Fitting a Nanobody to a Pseudomonadaceae Lipoprotein

A proline followed by a glycine marks one loop of this target, an ABC-type transport auxiliary lipoprotein component domain-containing protein from Pseudomonadaceae. A nanobody was modelled against that loop and its surroundings, then altered in successive trials. Nothing was measured in a laboratory, and all structures and outcomes came from computation.

Target sequence: MAFPRKIMLAAAVLLLAACRSDPIQFHTLSPTSTSAQSASAVQRGNVEVQIETISIPPQVDRQQIVVRQSDSSLAILEGHWWGASLVDEMRSALAQQLPDQGAARKVSVRLDVQRLDSLPGQYALIDVNWRLRDLDTDARPLLYCRSRLQTAAGVSIDEIVIAHQQNLRQLAAEITQAASNTAWRCSSSS

Starting nanobody sequence: QVQLVESGGGLVQAGASLRLSCAASGSFISSPLFVRGWYRQAPGKQRELVAAILTAYGEENYADSVKGRFTISRDRAKNMVYLQMNSLKPEDTAVYYCNFGNFIDSDLNISWGQGTQVTVSS

A model of the two together, with the target as the first chain:
């Protein structure tokens, strides 16, 4: 007994259609130069800032974007992913914003992110402890700073991601200002 | 595909009220991940969020410029979102748009509607 070729082809097509899933939307914290505003270009200071490490909360340490729904509730979005690991996305975004050409002072920064919250229709938030080390001398003590940055955001994931990009731009500016400050002190936060 | 149609705009004097409506076509499930919002765009400015319903519990968020004057609401059965605008000011003049955050079903393609013009004369 031979099955008709058309029935077997129809079954194969139905199986392929049944396995089709919706495409995952990928998001990045690093805008292209065509979508970024040059007004936030690297804050000059006579410094070079290198990123040591970035640690993030375990709840958001995944490819899927995580949305906060309440004080006790998170939603993991199966259809919206970061383009790389979240740490790698943050490293790339900050590296683009930090001064990278050596001058009078080399500084390294360690970042320990306490919160990275995405609240569509409200805001994007980063709460981060960061530490500066002067790489050119041991005479300066380690500088410990904290930034809590919040940007209003619309209801879409794209708008949340753009709000996070703004927070990282501001964070890089605060790190650069502290690294270049002759008094070796943290930036003012508002 | 979700189609959004805004309505209820018009020309009014300062201090007046308007109620905007947003009809969403297509079928989709009610979910705490669907955040619904109203935006506005004044000439020469970027589109900005004005109000949003944030969770399944109906928690609301408003821009500072409209707090106490605007109220967002919804009718889940009819897939409608409303914006009640009271004590209107000339600075509220803009094209108003609704949109929905789509976090649960990538098949739901949500595009901006044409919006509805609100003009507030002094």
């Amino acid at each position: 007994m031979a099955f008709p070729r058309k029935i077997m082809l129809a079954a194969a097509v139905l199986l392929l259609a049944a396995c089709r899933s919706d495409p995952i939307q990928f998001h990045t914290l690093s805008p292209t130069s065509t979508s970024a505003q040059s007004a936030s270009a690297v804050q000059r200071g006579n410094v070079e800032v290198q990123i040591e490490t970035i640690s993030i909360p375990p709840q958001v340490d995944r490819q899927q974007i995580v949305v906060r729904q309440s004080d006790s509730s998170l939603a993991i979005l199966e259809g919206h992913w970061w383009g790389a690991s979240l740490v790698d996305e943050m490293r790339s975004a900050l590296a683009q914003q930090l001064p990278d050409q050596g001058a009078a002072r080399k500084v390294s920064v360690r970042l320990d992110v306490q919160r990275l919250d995405s609240l569509p229709g409200q805001y994007a938030l980063i709460d981060v402890n960061w530490r500066l080390r002067d790489l050119d001398t041991d005479a300066r003590p380690l500088l410990y700073c904290r930034s809590r940055l919040q940007t209003a955001a619309g209801v879409s994931i794209d708008e949340i991601v753009i709000a996070h990009q703004q927070n990282l731009r501001q964070l890089a500016a605060e790190i650069t200002q502290a690294a270049s400050n002759t008094a070796w002190r943290c930036s003012s936060s508002s | 595909q979700v189609q959004l149609v805004e309505s209820g705009g018009g020309l009014v004097q300062a201090g007046a009220s308007l109620r905007l409506s947003c009809a969403a076509s297509g079928s989709f499930i009610s979910s705490p991940l669907f955040v619904r919002g109203w935006y506005r765009q004044a000439p020469g400015k970027q589109r900005e969020l004005v109000a949003a319903i944030l969770t399944a519990y109906g928690e609301e968020n408003y821009a500072d410029s409209v707090k106490g004057r605007f109220t967002i609401s919804r009718d889940r059965a009819k897939n409608m979102v409303y914006l009640q605008m009271n004590s209107l000011k000339p600075e509220d003049t803009a094209v108003y748009y609704c949109n929905f955050g789509n976090f649960i079903d990538s098949d739901l393609n949500i595009s901006w509607g044409q919006g509805t013009q609100v003009t507030v004369s002094s």

Numbering runs sequentially along each chain rather than following an antibody scheme. In the starting model, the nanobody's V35 in CDR1 rested against that proline, target P120, and against V155. Framework residue Y39 hydrogen-bonded to target E159 and the V155 backbone, while CDR2 covered target G121 and Q122. In CDR3, F103 met target L77, P120 and I157, and D105 and D107 lay near the target's similarly charged D22. Each trial mutated the nanobody and was compared with the working design, meaning the best one up to that point.

The first trial, F34I/F103L, raised the predicted affinity. Position 34 in CDR1 had no consistent contact with the target as either residue. In CDR3, leucine kept the phenylalanine's contacts with target L77, P120 and I157, so this hydrophobic patch apparently did not require an aromatic ring. The nanobody's S106 also gained a hydrogen bond to the backbone of target P23. Neither mutation could be credited alone, and the pair became the working design.

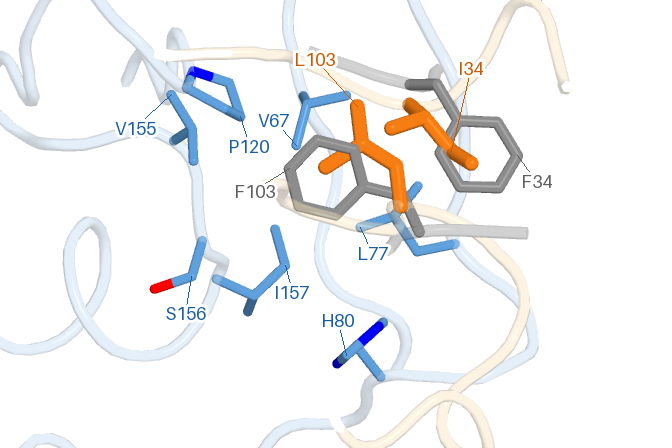
F103L and F34I are shown near target L77, P120 and I157, with old side chains in gray, new ones in orange and target residues in blue. In every panel, a dashed line is a polar contact in that particular model; only those that persist from model to model count as bonds in the text.

With E59I/L108Y/I110E, the variant came out far behind in the prediction and was discarded. E59 in CDR2 and L108 and I110 in CDR3 had made no regular contact with the target, yet the variant could not be placed on it reliably. The old contacts did not explain this result.

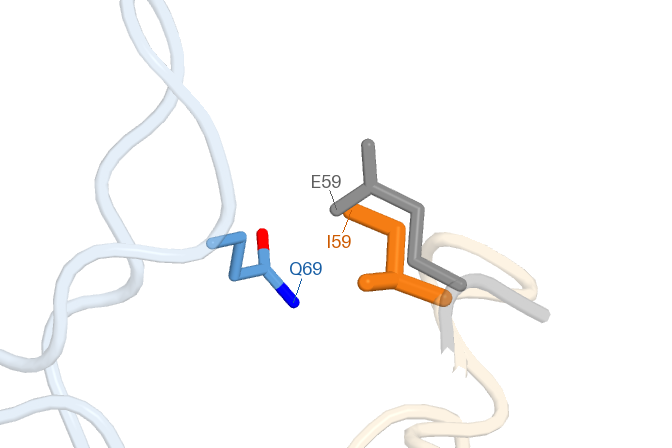
E59I is shown with target Q69, the variant overlaid on the earlier design's pose.

The next trial combined V35A/D105G/D107R, and predicted affinity was much lower. Alanine at 35 still reached target V155 but lost P120. The CDR3 mutations removed the negative charges near target D22, and the new arginine hydrogen-bonded to the backbone of D22 and P23. The nanobody also moved, pulling its L49 and L54 off target G121. Any benefit from relieving the repulsion was presumably outweighed by losses around the proline loop. The working design stayed as it was.

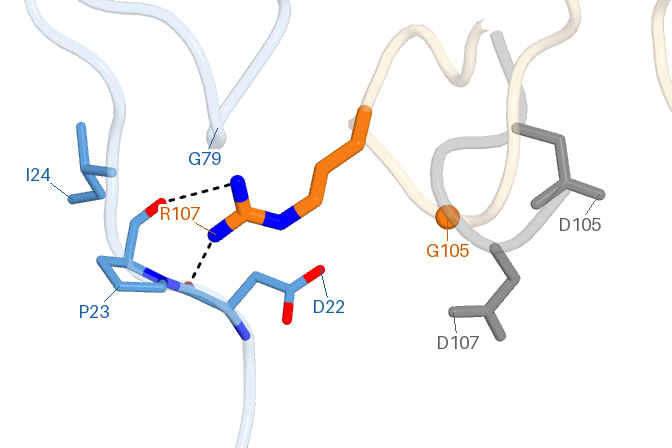
D107R and D105G are shown with target D22, P23 and G79, the old binder overlaid on the new pose.

S31V/Y57S/D107R came out ahead in the prediction. R107 lay against target D22, G79 and H80, replacing an aspartate that had faced a like charge. In CDR2, serine at 57 met target S70 where tyrosine had found no lasting partner, while position 31 in CDR1 stayed out of contact. The nanobody settled differently, again giving up the L49 and L54 contacts with G121, but now its I34 reached target Q69, L54 reached L119, and the A52 backbone bonded to Q122. Better charge pairing was a plausible contributor, although D107R was never tested alone. All three mutations were carried forward.

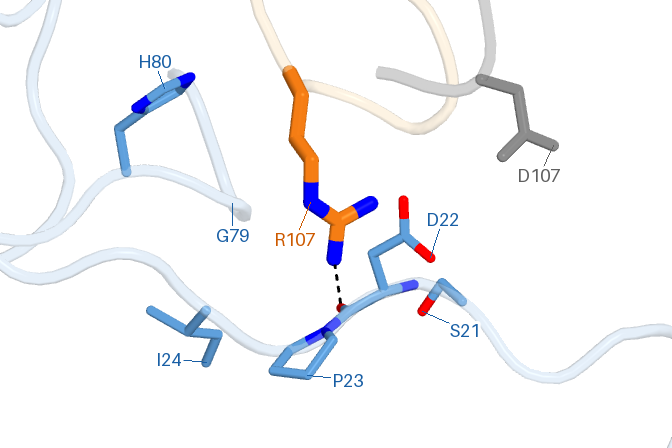
D107R is shown with target D22, G79 and H80, the old binder overlaid on the new pose.

The single mutation R36M lowered the predicted affinity sharply and was rejected. This CDR1 arginine had not engaged the target, but with methionine no dependable complex was predicted. It may have supported the nanobody's own structure next to V35, a role that interface contacts would not reveal.

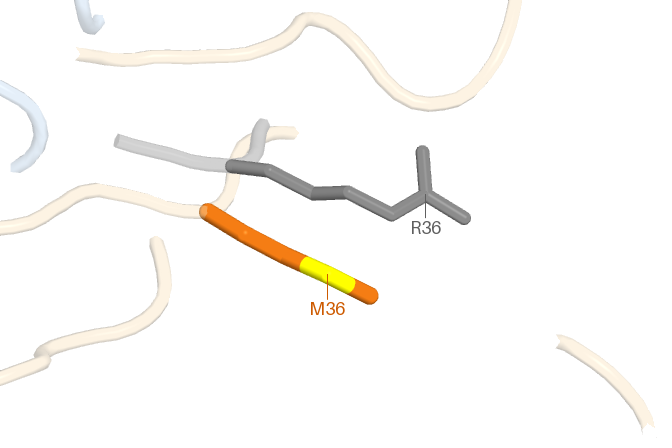
R36M is shown with no target residue near enough to be drawn.

V35A/E60S/N109Y finished far behind in the prediction. This time alanine retained both target P120 and V155. Serine at 60 in CDR2 lost the glutamate's marginal contact with target Q122, and tyrosine at 109 in CDR3 only grazed P23 and Q25. The nanobody repositioned and lost the contacts with Q69, L119 and Q122 that I34, L54 and A52 had recently gained. Both variants containing V35A had fared badly, hinting that valine filled this hydrophobic spot better, but both carried other mutations. None of the three was kept.

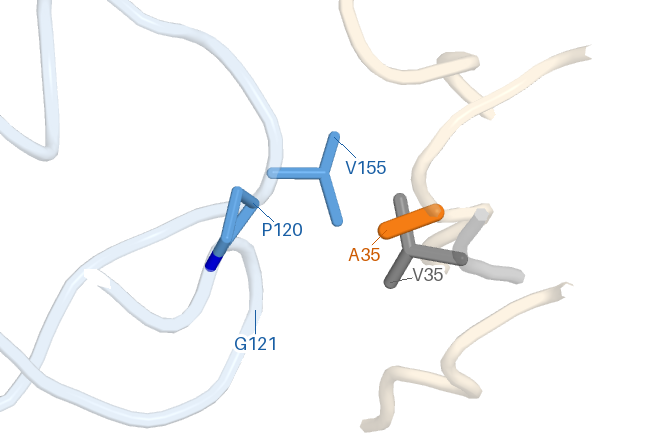
V35A is shown with target P120, G121 and V155.

P32I/N102Y left the predicted affinity about the same. Isoleucine at 32 in CDR1 brushed target Q69, and position 102 in CDR3 remained out of contact, so the added bulk found little to bury. The nanobody's S106 lost its backbone bond to target G79, and L108 lost its contacts with H80 and P120. Why these losses had so little effect was unclear. The working design was unchanged.

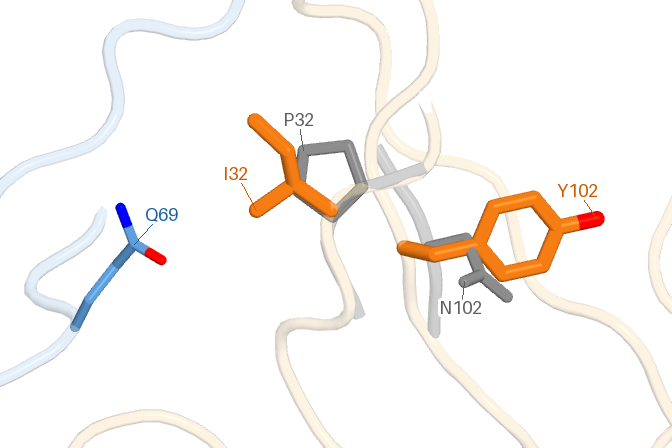
P32I and N102Y are shown with target Q69.

For E59I/L108Y, predicted affinity was far lower. Both positions had by now joined the interface. E59 lay against target Q122 and bonded to it through its backbone, while L108 rested on P120 and I157 and made a backbone bond to H80. The variant had no reliable placement and was dropped. This pair had now appeared in two such variants, even when the original residues were out of contact, so lost contacts were probably not the whole explanation.

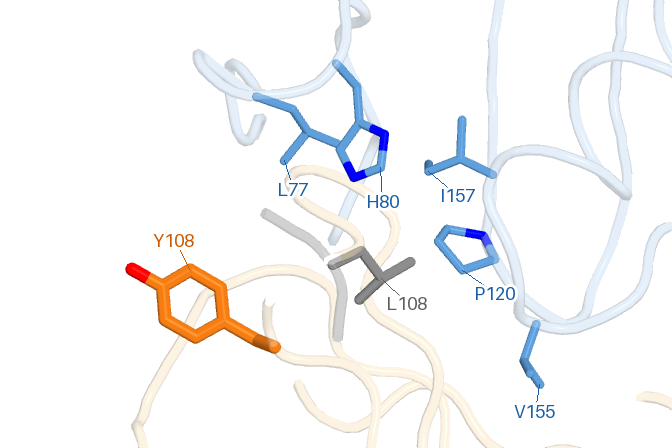
L108Y is shown with target H80, P120 and I157, the variant overlaid on the earlier design's pose.

L54G came out behind in the prediction. The CDR2 leucine had covered target L119, P120 and Q122, whereas glycine only just reached Q122. The neighbors suffered too, as A52 lost its bond to target Q122, A56 left Q69 and S57 left S70. This single mutation suggested that the leucine both buried hydrophobic surface and steadied CDR2. Leucine was retained.

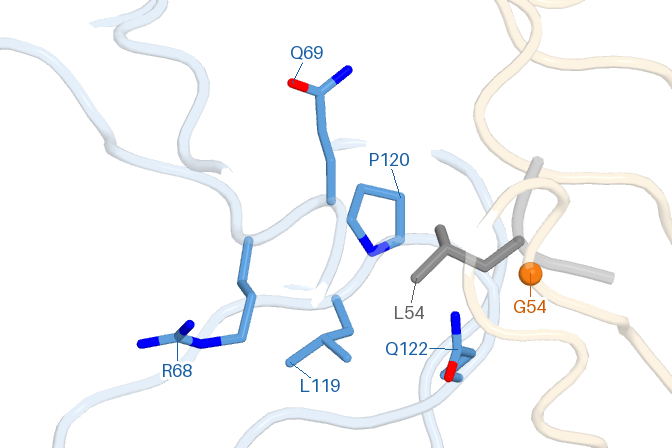
L54G is shown with target L119, P120 and Q122.

Combining L54G/A56E/L108Y also gave a lower predicted affinity. Glycine at 54 and tyrosine at 108 made no consistent contacts, and glutamate at 56 in CDR2 merely skimmed target Q69, which alanine had rested against. The nanobody adopted another orientation. L54G could have accounted for the decline, leaving the other two effects uncertain. A complex was still modelled with L108Y present, which cast some suspicion on E59I in the earlier pair. The working design remained in place.

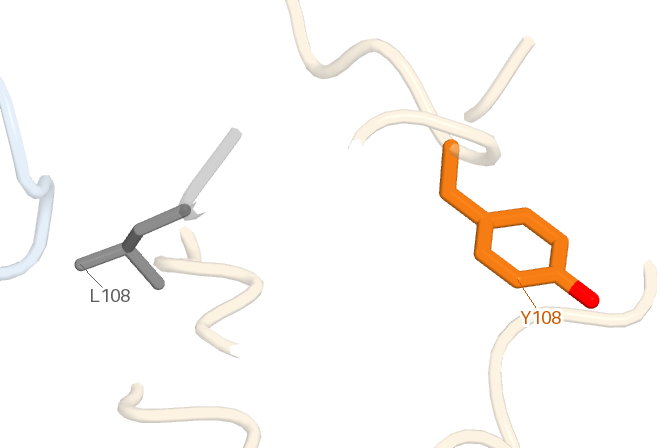
L108Y is shown with the old binder overlaid on the new pose and no target residue near enough to be drawn.

I34L/S57I/S106F fell far behind in the prediction and was set aside. I34 had contacted target Q69, S57 had met S70, and S106 in CDR3 had formed backbone bonds with E78 and G79. No trustworthy complex emerged for the variant. Replacing small polar serines with bulky hydrophobic residues may have crowded these polar surfaces, though the three effects could not be separated.

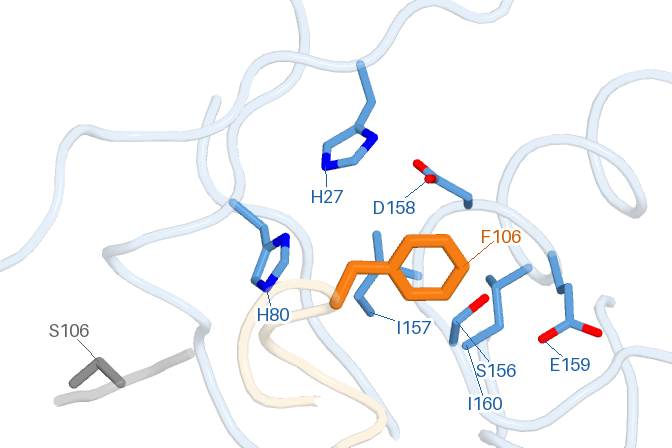
S106F is shown with target H80, S156, I157 and E159, the variant overlaid on the earlier design's pose.

With N99V, predicted affinity was higher. Asparagine at the base of CDR3 had hardly reached target V155, whereas valine sat against it. Framework L49 also regained contact with target G121. A nonpolar side chain probably suited V155 better than an amide, which needs hydrogen-bond partners when buried. This variant became the working design.

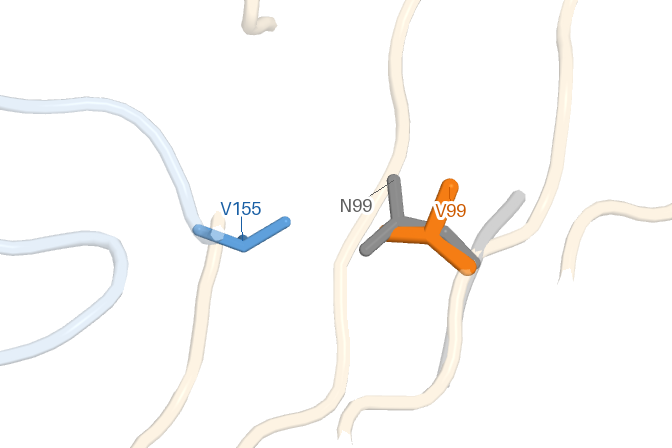
N99V is shown with target V155.

I110T came out behind in the prediction and was not adopted. The CDR3 isoleucine had contacted target V155 and S156, but the smaller, more polar threonine kept only S156. A new contact between the nanobody's I34 and target P120 evidently did not compensate. Like N99V, this result suggested that V155 was best met by hydrophobic side chains.

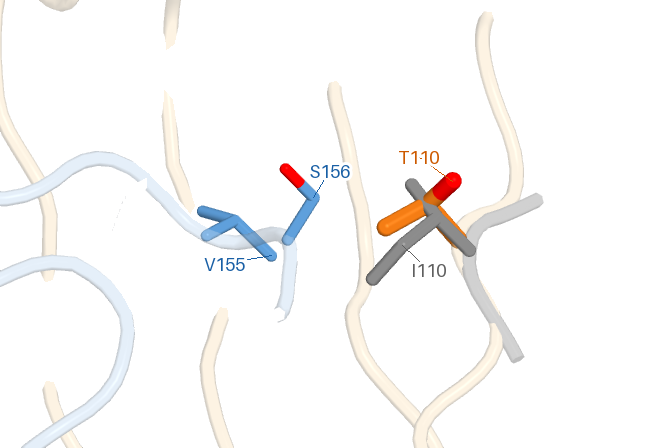
I110T is shown with target V155 and S156.

L103M finished level with the working design in the prediction. By this stage the CDR3 leucine only grazed target A75 and L77, and methionine made fuller contact with L77. This peripheral position seemed to accept either hydrophobic side chain, and leucine stayed.

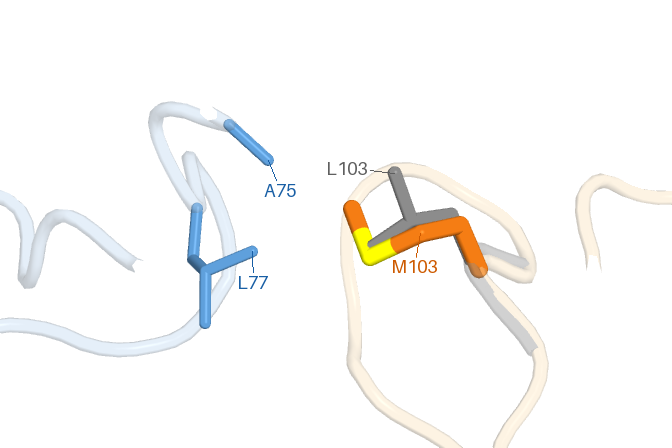
L103M is shown with target A75 and L77.

S106N made little difference to the predicted affinity. Asparagine still lay against target E78 and kept the backbone bond to G79, though the one to E78 was lost. Bonds made through the main chain can often survive a modest polar substitution, which may explain the tolerance. Serine was kept.

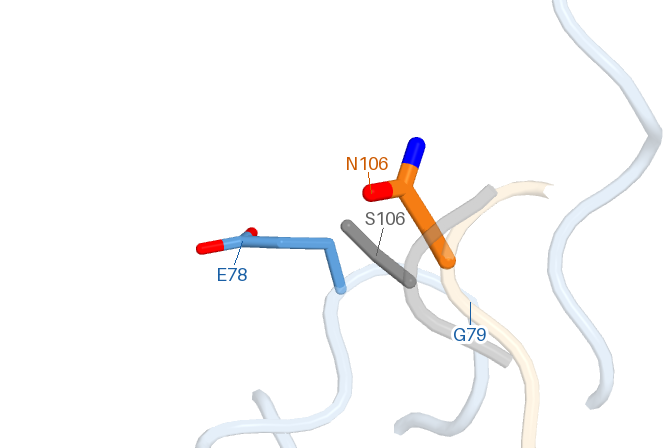
S106N is shown with target E78 and G79.

The best design overall was the one reached with N99V, carrying S31V/F34I/Y57S/N99V/F103L/D107R. Its predicted affinity was far higher than that of the starting nanobody, and its interface was modelled with confidence.

Final nanobody sequence: QVQLVESGGGLVQAGASLRLSCAASGSFISVPLIVRGWYRQAPGKQRELVAAILTASGEENYADSVKGRFTISRDRAKNMVYLQMNSLKPEDTAVYYCVFGNLIDSRLNISWGQGTQVTVSS

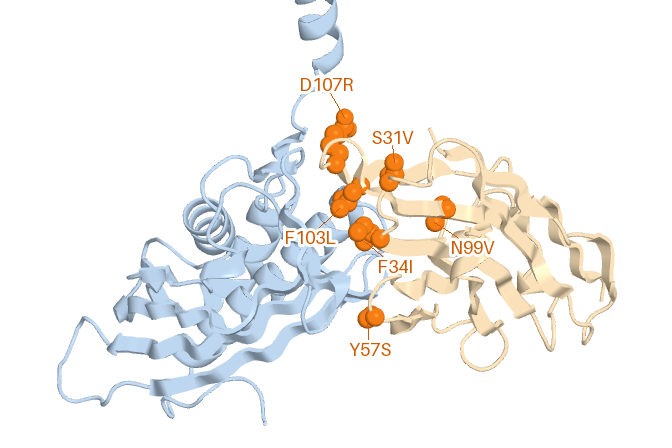
The final complex is shown with the target in pale blue, the nanobody in pale orange and side chains differing from the start as orange spheres.

The predictions favored hydrophobic side chains over target L119, P120, V155 and I157. The clearest evidence came from the nanobody's L54, V99 and I110, each tested by a single mutation, while V35 and L108 completed that surface. Around it, Y39 supplied hydrogen bonds to target V155 and E159, CDR2 bonded to G121 and Q122, and the CDR3 backbone bonded to E78, G79 and H80. Less certainly, the predictions favored arginine over aspartate at 107 near target D22, and small polar residues at 57 and 106. They weighed against removing the side chain at 54, placing polar residues beside target V155 at 99 or 110, combining E59I with L108Y, and replacing R36 with methionine, even though that arginine lay outside the interface.